A helical minibinder against an Actinomycetes N-acetyltransferase domain-containing protein

The starting design was an 87-residue, three-helix minibinder against an N-acetyltransferase domain-containing protein from Actinomycetes. Its second helix lay across a target strand, a glycine-rich loop and a nearby helix, with support from its third helix. All structures and outcomes here were computed predictions, and binding was never measured.

Target sequence, possibly one domain of the protein: MADVTVQDDPAQSRYDALLGGGLAGFAAYRLQPDAVVFTHTEVDPAFEGQGIGGALARGALDDVRARGLAVVPLCPFIRAWIERHPDYADLVRS

Starting binder sequence: GPSLLERMRAFYRRIEEIVSSGDDSIENIIEIIDQYPSIVNIVEEYREEGIELSEEEERLFERVRRRSRRFRRRHRRKIEEWLRSLR

The predicted pose of the binder on its target:
Amino acid sequence: MADVTVQDDPAQSRYDALLGGGLAGFAAYRLQPDAVVFTHTEVDPAFEGQGIGGALARGALDDVRARGLAVVPLCPFIRAWIERHPDYADLVRS
Amino acid sequence: GPSLLERMRAFYRRIEEIVSSGDDSIENIIEIIDQYPSIVNIVEEYREEGIELSEEEERLFERVRRRSRRFRRRHRRKIEEWLRSLR
């Protein structure tokens, strides 16, 4: 079982996915007063097969919900992930 | 929504279109590289659920992985520059 930590990195305007202390992926964003606009997502190819993308999406979206913010999923990865995980659809701002 | 096979075929075809036409604008490049993590995530979710990929899916996924790596390497400097501009 992968022990992935997802945390906000506001200095770089992204959520980072860390595995074993190493950066395995990130979801870049721009902030709006009421929303997080996700623009680009990467998963390091060296970490493929370890569920990094799913952990990143879940961790980032859970954090956005906890902050009471909405999501604008311009990033194709986050958009497709939400489509496959409809429990997160309520976060999406049109 | 599109099946795993449909997503992989569209991804491969779109790369081939960009390479053959030479239309390597940053918008087109980002379109491609942002779709690959979804393909990987779907494969990961199948494996977590114990769903085996077919032989066709396995072969195509391996081709998609290799093509994606080559495409990103080819356009690495443009991608890095674009990422810096987001700050």

The first variant changed binder isoleucine 42 to leucine and glutamate 44 to aspartate. Ile42 had rested against target Arg84, and Glu44 had hydrogen-bonded to the target loop backbone at Gly49 and Gly51. The predicted result was a loss in affinity. No reliable binding position emerged, perhaps because the shorter aspartate could not reach the loop. The starting design was kept.

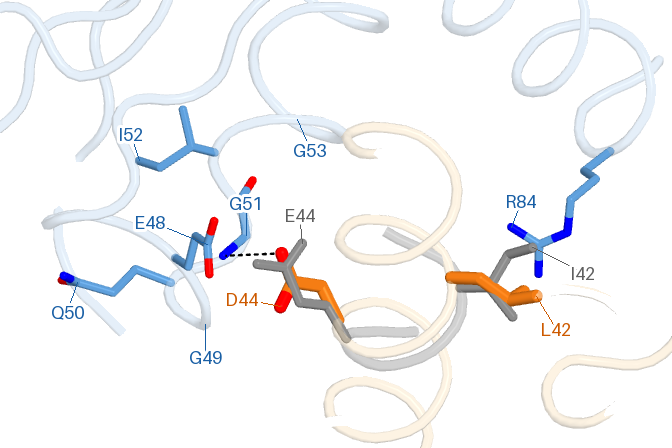
Glutamate 44 to aspartate and isoleucine 42 to leucine near target Gly49, Gly51 and Arg84, with old side chains gray, new ones orange and target residues blue. In every panel, a dashed line is a polar contact in that particular model; the discussion ignores those that don't recur across predictions.

Next came glutamate 44 to leucine, at the same loop contact, with isoleucine 79 to valine, where the third helix grazed target Glu42. Predicted binding went sharply down, and both were dropped. The binder had no dependable placement, plausibly because a leucine side chain cannot make hydrogen bonds.

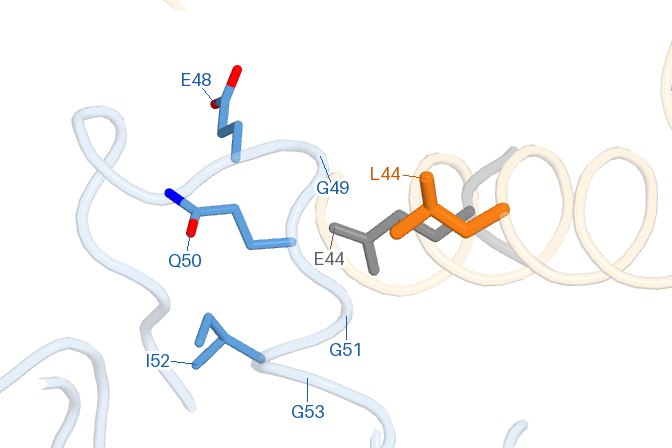
Glutamate 44 to leucine beside target Gly49, Gln50 and Gly51.

Isoleucine 26 to leucine and histidine 75 to asparagine altered second- and third-helix residues with no lasting target contact. The binder ended up binding better in the prediction, and this became the best design so far. Neither new residue touched the target consistently, so the contacts did not explain the gain.

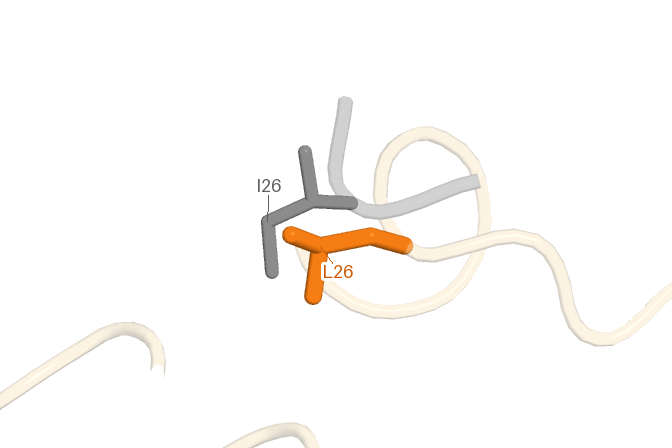
Isoleucine 26 to leucine, with no target residue near enough to draw.

Isoleucine 30 to leucine was paired with arginine 72 to leucine. Ile30 had no regular partner, while Arg72 formed a salt bridge from the third helix to target Glu42. The pair produced much weaker predicted binding and was discarded. No clear complex formed, and losing the charge pair was a likely cause.

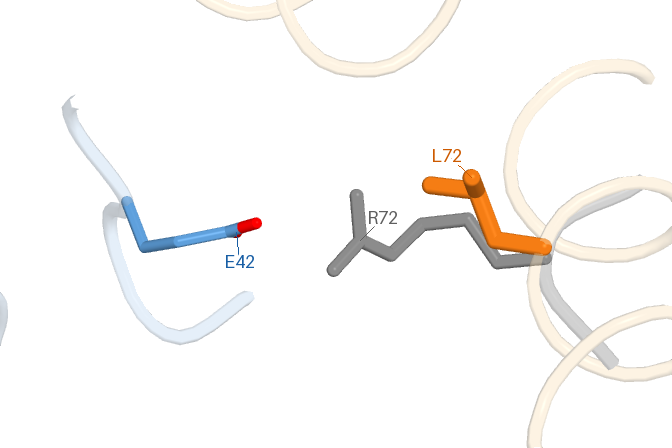
Arginine 72 to leucine beside target Glu42, overlaid on the earlier pose.

Serine 38 to glutamine came with arginine 87 to asparagine. Ser38 had brushed target Pro76, Phe77 and Ala80, and the terminal Arg87 lay near the like-charged target Arg14. Modelled recognition was far poorer than in the best design so far, which stood. The binder's position became uncertain. Removing a repulsion should help, so crowding by glutamine was the likelier explanation, though it was not tested alone.

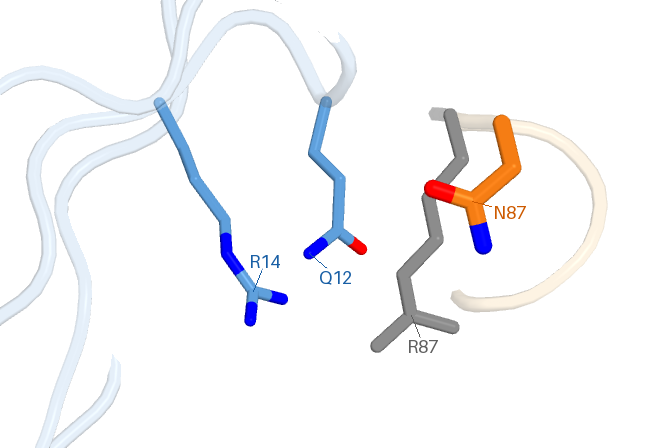
Arginine 87 to asparagine near target Gln12 and Arg14, overlaid on the earlier pose.

Another variant changed proline 37 to valine and isoleucine 79 to tyrosine. Pro37, within the second helix, had leaned on target Phe77, while Ile79 now lacked a steady partner. The prediction was a gain in affinity, and both changes were carried forward. Val37 touched target Thr41, Glu42 and Val43 as well as Phe77. Tyr79 lay against target His40 and Glu42 and hydrogen-bonded to both. Binder Ile30 also reached His40, and binder Asp34 traded its hydrogen bond to His40 for bonds to the target backbone at Thr41 and Phe77. Valine may have fitted the strand better while restoring the backbone NH that proline lacks, and tyrosine offered reach and a hydroxyl, but their contributions could not be separated.

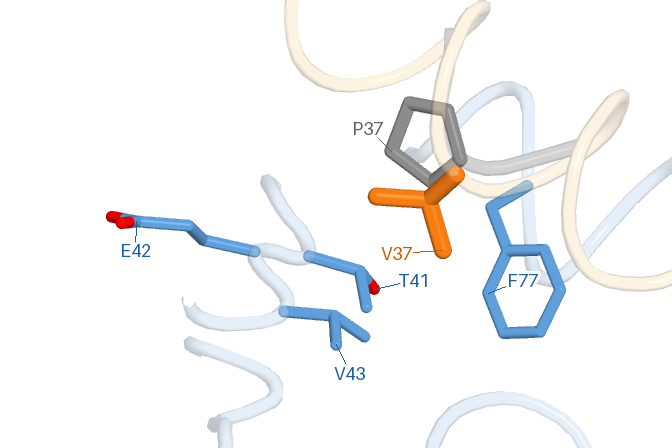
Proline 37 to valine among target Thr41, Glu42, Val43 and Phe77.

Aspartate 34 to tyrosine, glutamate 48 to glutamine and phenylalanine 61 to threonine followed. Besides its backbone bonds, Asp34 had nestled against target Cys75 and Pro76. Binder Glu48 and Phe61 only skimmed target Met1 and Glu48, respectively. Computed binding fell steeply, and none was kept. No settled arrangement appeared, possibly because a bulky ring could not replace a small hydrogen-bond acceptor.

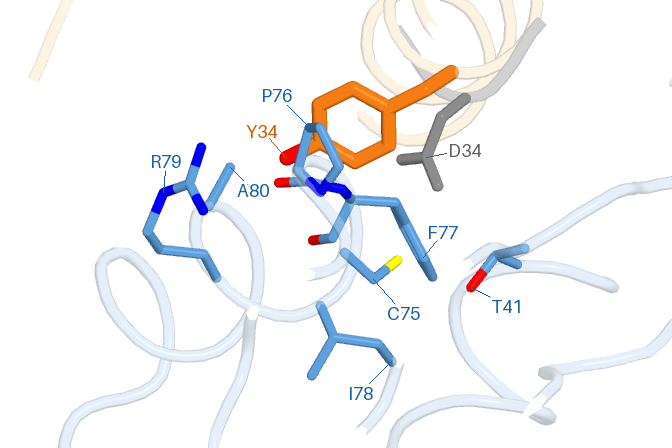
Aspartate 34 to tyrosine near target Thr41, Cys75, Pro76 and Phe77, overlaid on the earlier pose.

Aspartate 34 to valine and glutamate 44 to lysine replaced both acids that bonded to target backbone, with Glu44 by now reaching Gly49, Gln50 and Gly51. The binder was predicted to bind far worse, and the variant was set aside. It could not be placed reliably, probably because neither new side chain can accept hydrogen bonds from backbone NH groups.

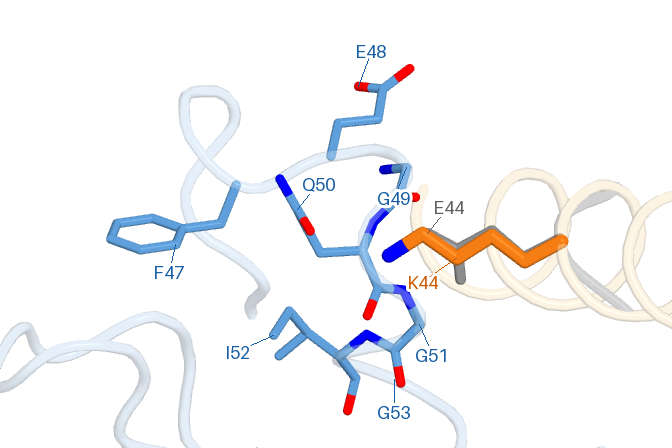
Glutamate 44 to lysine beside target Gly49, Gln50 and Gly51, overlaid on the earlier pose.

Isoleucine 33 to threonine, glutamate 44 to histidine and glutamate 45 to tryptophan were tried together. Ile33 had touched target His40 and Glu42, Glu44 held the loop, and Glu45 made a salt bridge to target Arg84 and a hydrogen bond to His85. These changes produced much weaker modelled binding and were dropped. The complex was poorly defined, plausibly reflecting the loss of two acidic anchors and some nonpolar packing.

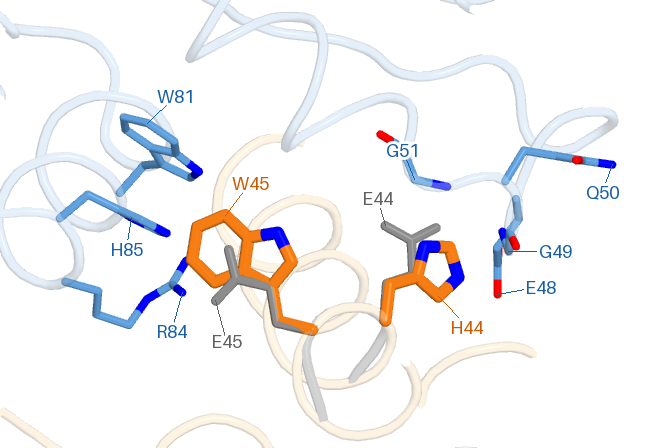
Glutamate 44 to histidine and glutamate 45 to tryptophan near target Gly49, Arg84 and His85, overlaid on the earlier pose.

Asparagine 41 to aspartate accompanied leucine 83 to glutamine. Asn41 had contacted target Phe77 and hydrogen-bonded to target Arg84, while Leu83 rested on target Phe26. Predicted recognition was poorer, so neither was retained. Asp41 stayed against Phe77 and gained a salt bridge to Arg84 and a bond to the target backbone at Gly54. However, Gln83 only grazed target Phe26 and Glu42, while binder Val37 lost target Thr41 and binder Glu44 lost target Gln50. These losses may have outweighed the new polar contacts.

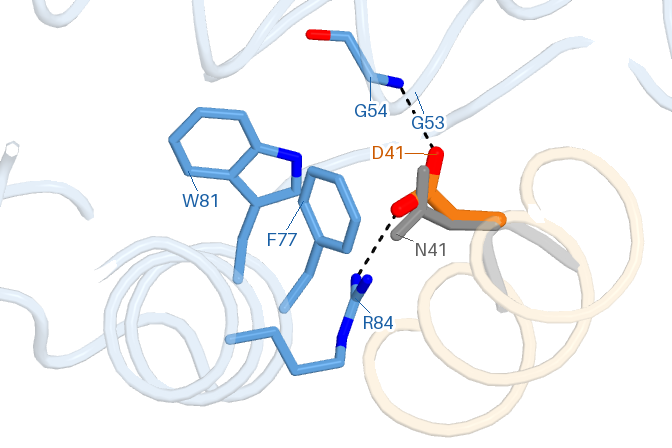
Asparagine 41 to aspartate among target Gly54, Phe77 and Arg84.

Aspartate 34 to glutamate was combined with arginine 72 to serine. Asp34 had held the target backbone, and Arg72 had paired with target Glu42 and touched Pro45. A large loss in affinity was predicted, and the variant was discarded. With no dependable complex to inspect, either the longer acid or the missing salt bridge could have been responsible.

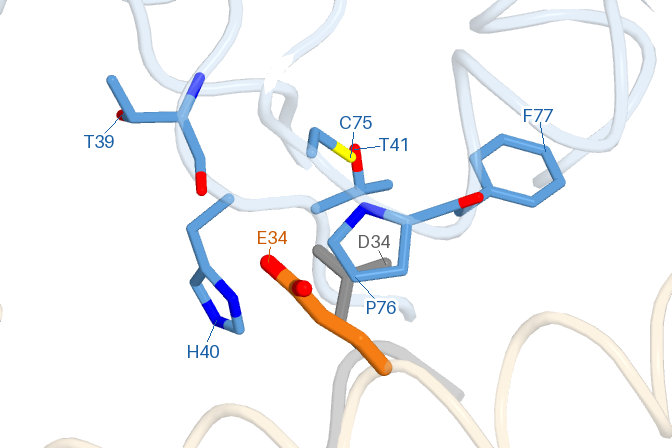
Aspartate 34 to glutamate near target Thr41, Pro76 and Phe77, overlaid on the earlier pose.

Aspartate 34 to glutamate was then tried with isoleucine 30 to tyrosine, at a contact with target His40. Expected binding was far down, and both were dropped. The binder found no clear position even with Arg72 intact. This suggested that side-chain length mattered at position 34, although tyrosine could also have crowded His40.

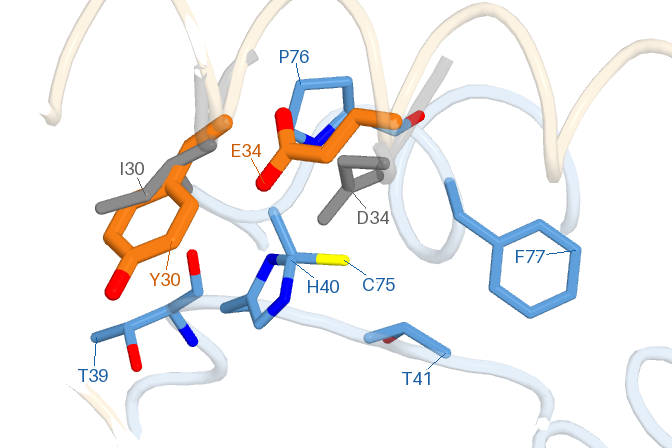
Aspartate 34 to glutamate and isoleucine 30 to tyrosine near target His40, Thr41 and Phe77, overlaid on the earlier pose.

The next variant changed tyrosine 36 to glutamate, valine 40 to serine and arginine 67 to valine. Tyr36 and Val40 had both lain against target Glu48, with Tyr36 also hydrogen-bonding to it, while Arg67 had no consistent partner. The binder ended up binding far worse in the model, and nothing was kept. Its placement was unresolved, perhaps because packing was removed and one acid now faced another.

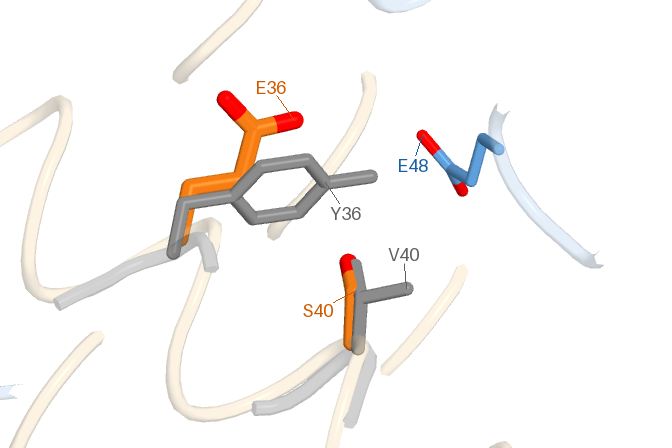
Tyrosine 36 to glutamate and valine 40 to serine beside target Glu48, overlaid on the earlier pose.

Glutamate 45 to leucine and tyrosine 79 to tryptophan altered the partners of target Arg84 and His85, and of target His40 and Glu42, respectively. The result was much weaker predicted binding, and the pair was set aside. No reliable arrangement emerged, possibly because leucine lacks the charge and tryptophan the hydroxyl suited to those sites.

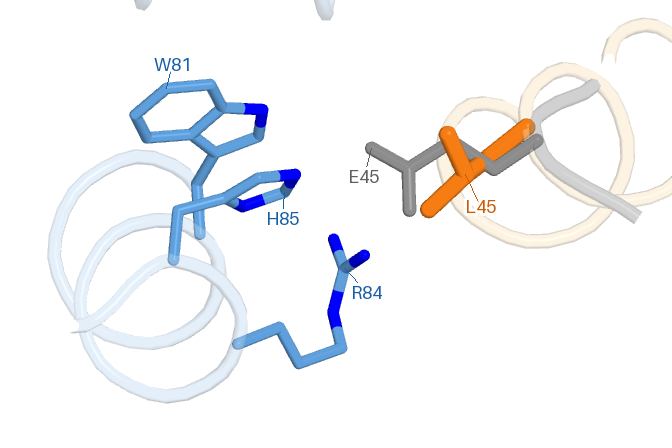
Glutamate 45 to leucine near target Trp81, Arg84 and His85, overlaid on the earlier pose.

Arginine 7 to proline came with isoleucine 30 to phenylalanine and glutamate 44 to methionine. Arg7 had brushed target Ala80, Ile30 touched target His40, and Glu44 held the loop. Computed recognition was far poorer than in the best design so far, which again stood. The binding position was unclear. Loss of the loop bonds fitted the other Glu44 variants, though proline might also have disrupted the first helix.

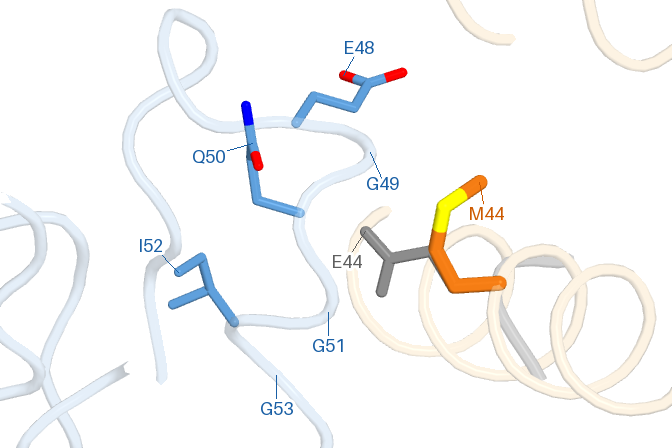
Glutamate 44 to methionine beside target Gly49, Gln50 and Gly51, overlaid on the earlier pose.

Isoleucine 30 to leucine, arginine 67 to valine and arginine 84 to glutamate were tried together. Of these binder residues, only Ile30 had a steady partner, target His40. The prediction was a gain in affinity, and all three were kept. Leu30 stayed against His40 and added a backbone hydrogen bond with it, while Val67 and Glu84 made no lasting contact. A better local fit or the binder's lower net charge may have helped. The result also suggested that Leu30 and Val67 had not driven the earlier losses in which they appeared.

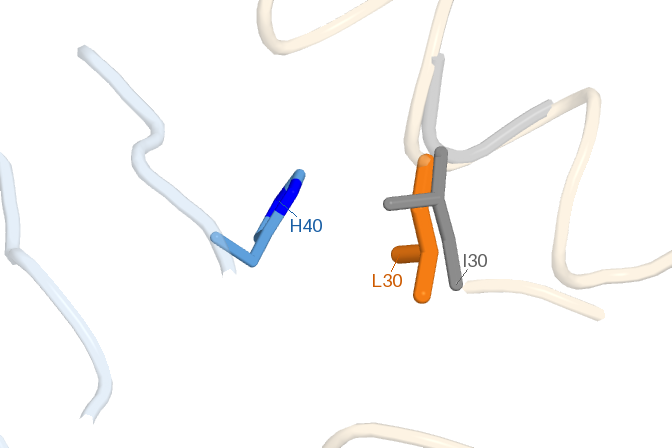
Isoleucine 30 to leucine beside target His40.

That variant was the best overall, with a well-defined modelled interface and far better predicted binding than the start. It carried Leu26, Leu30, Val37, Val67, Asn75, Tyr79 and Glu84.

Final binder sequence: GPSLLERMRAFYRRIEEIVSSGDDSLENILEIIDQYVSIVNIVEEYREEGIELSEEEERLFERVRRVSRRFRRRNRRKYEEWLESLR

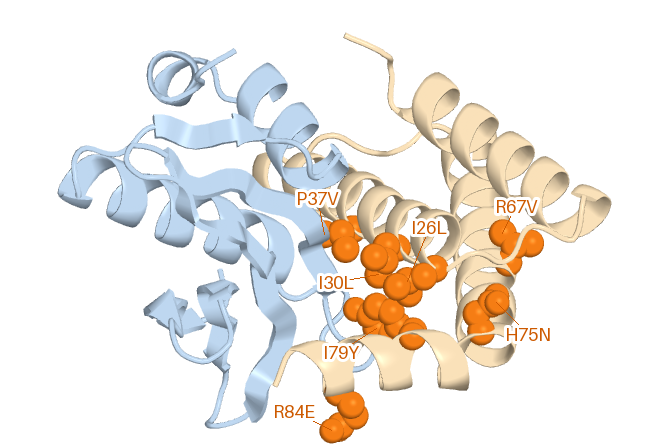
The whole final complex, with the target pale blue, the binder pale orange and side chains that differ from the start as orange spheres.

Against this target, the predictions favored three acidic anchors on the binder's second helix: a short Asp34 for the target backbone at Thr41 and Phe77, a longer Glu44 for the glycine-rich loop, and Glu45 for target Arg84 and His85. They favored moderate-sized nonpolar residues at binder positions 30, 33 and 37 along the target strand, Tyr79 against target His40 and Glu42, and Leu83 on target Phe26. The target's own acids were met by binder Arg72 at Glu42 and by binder Tyr36, Val40 and Arg65 at Glu48. Because changes always came in groups, each preference remained an inference. The predictions argued against resizing or replacing the acidic anchors, removing Arg72, placing an acid opposite target Glu48 and, less certainly, adding bulk at binder positions 30 and 38.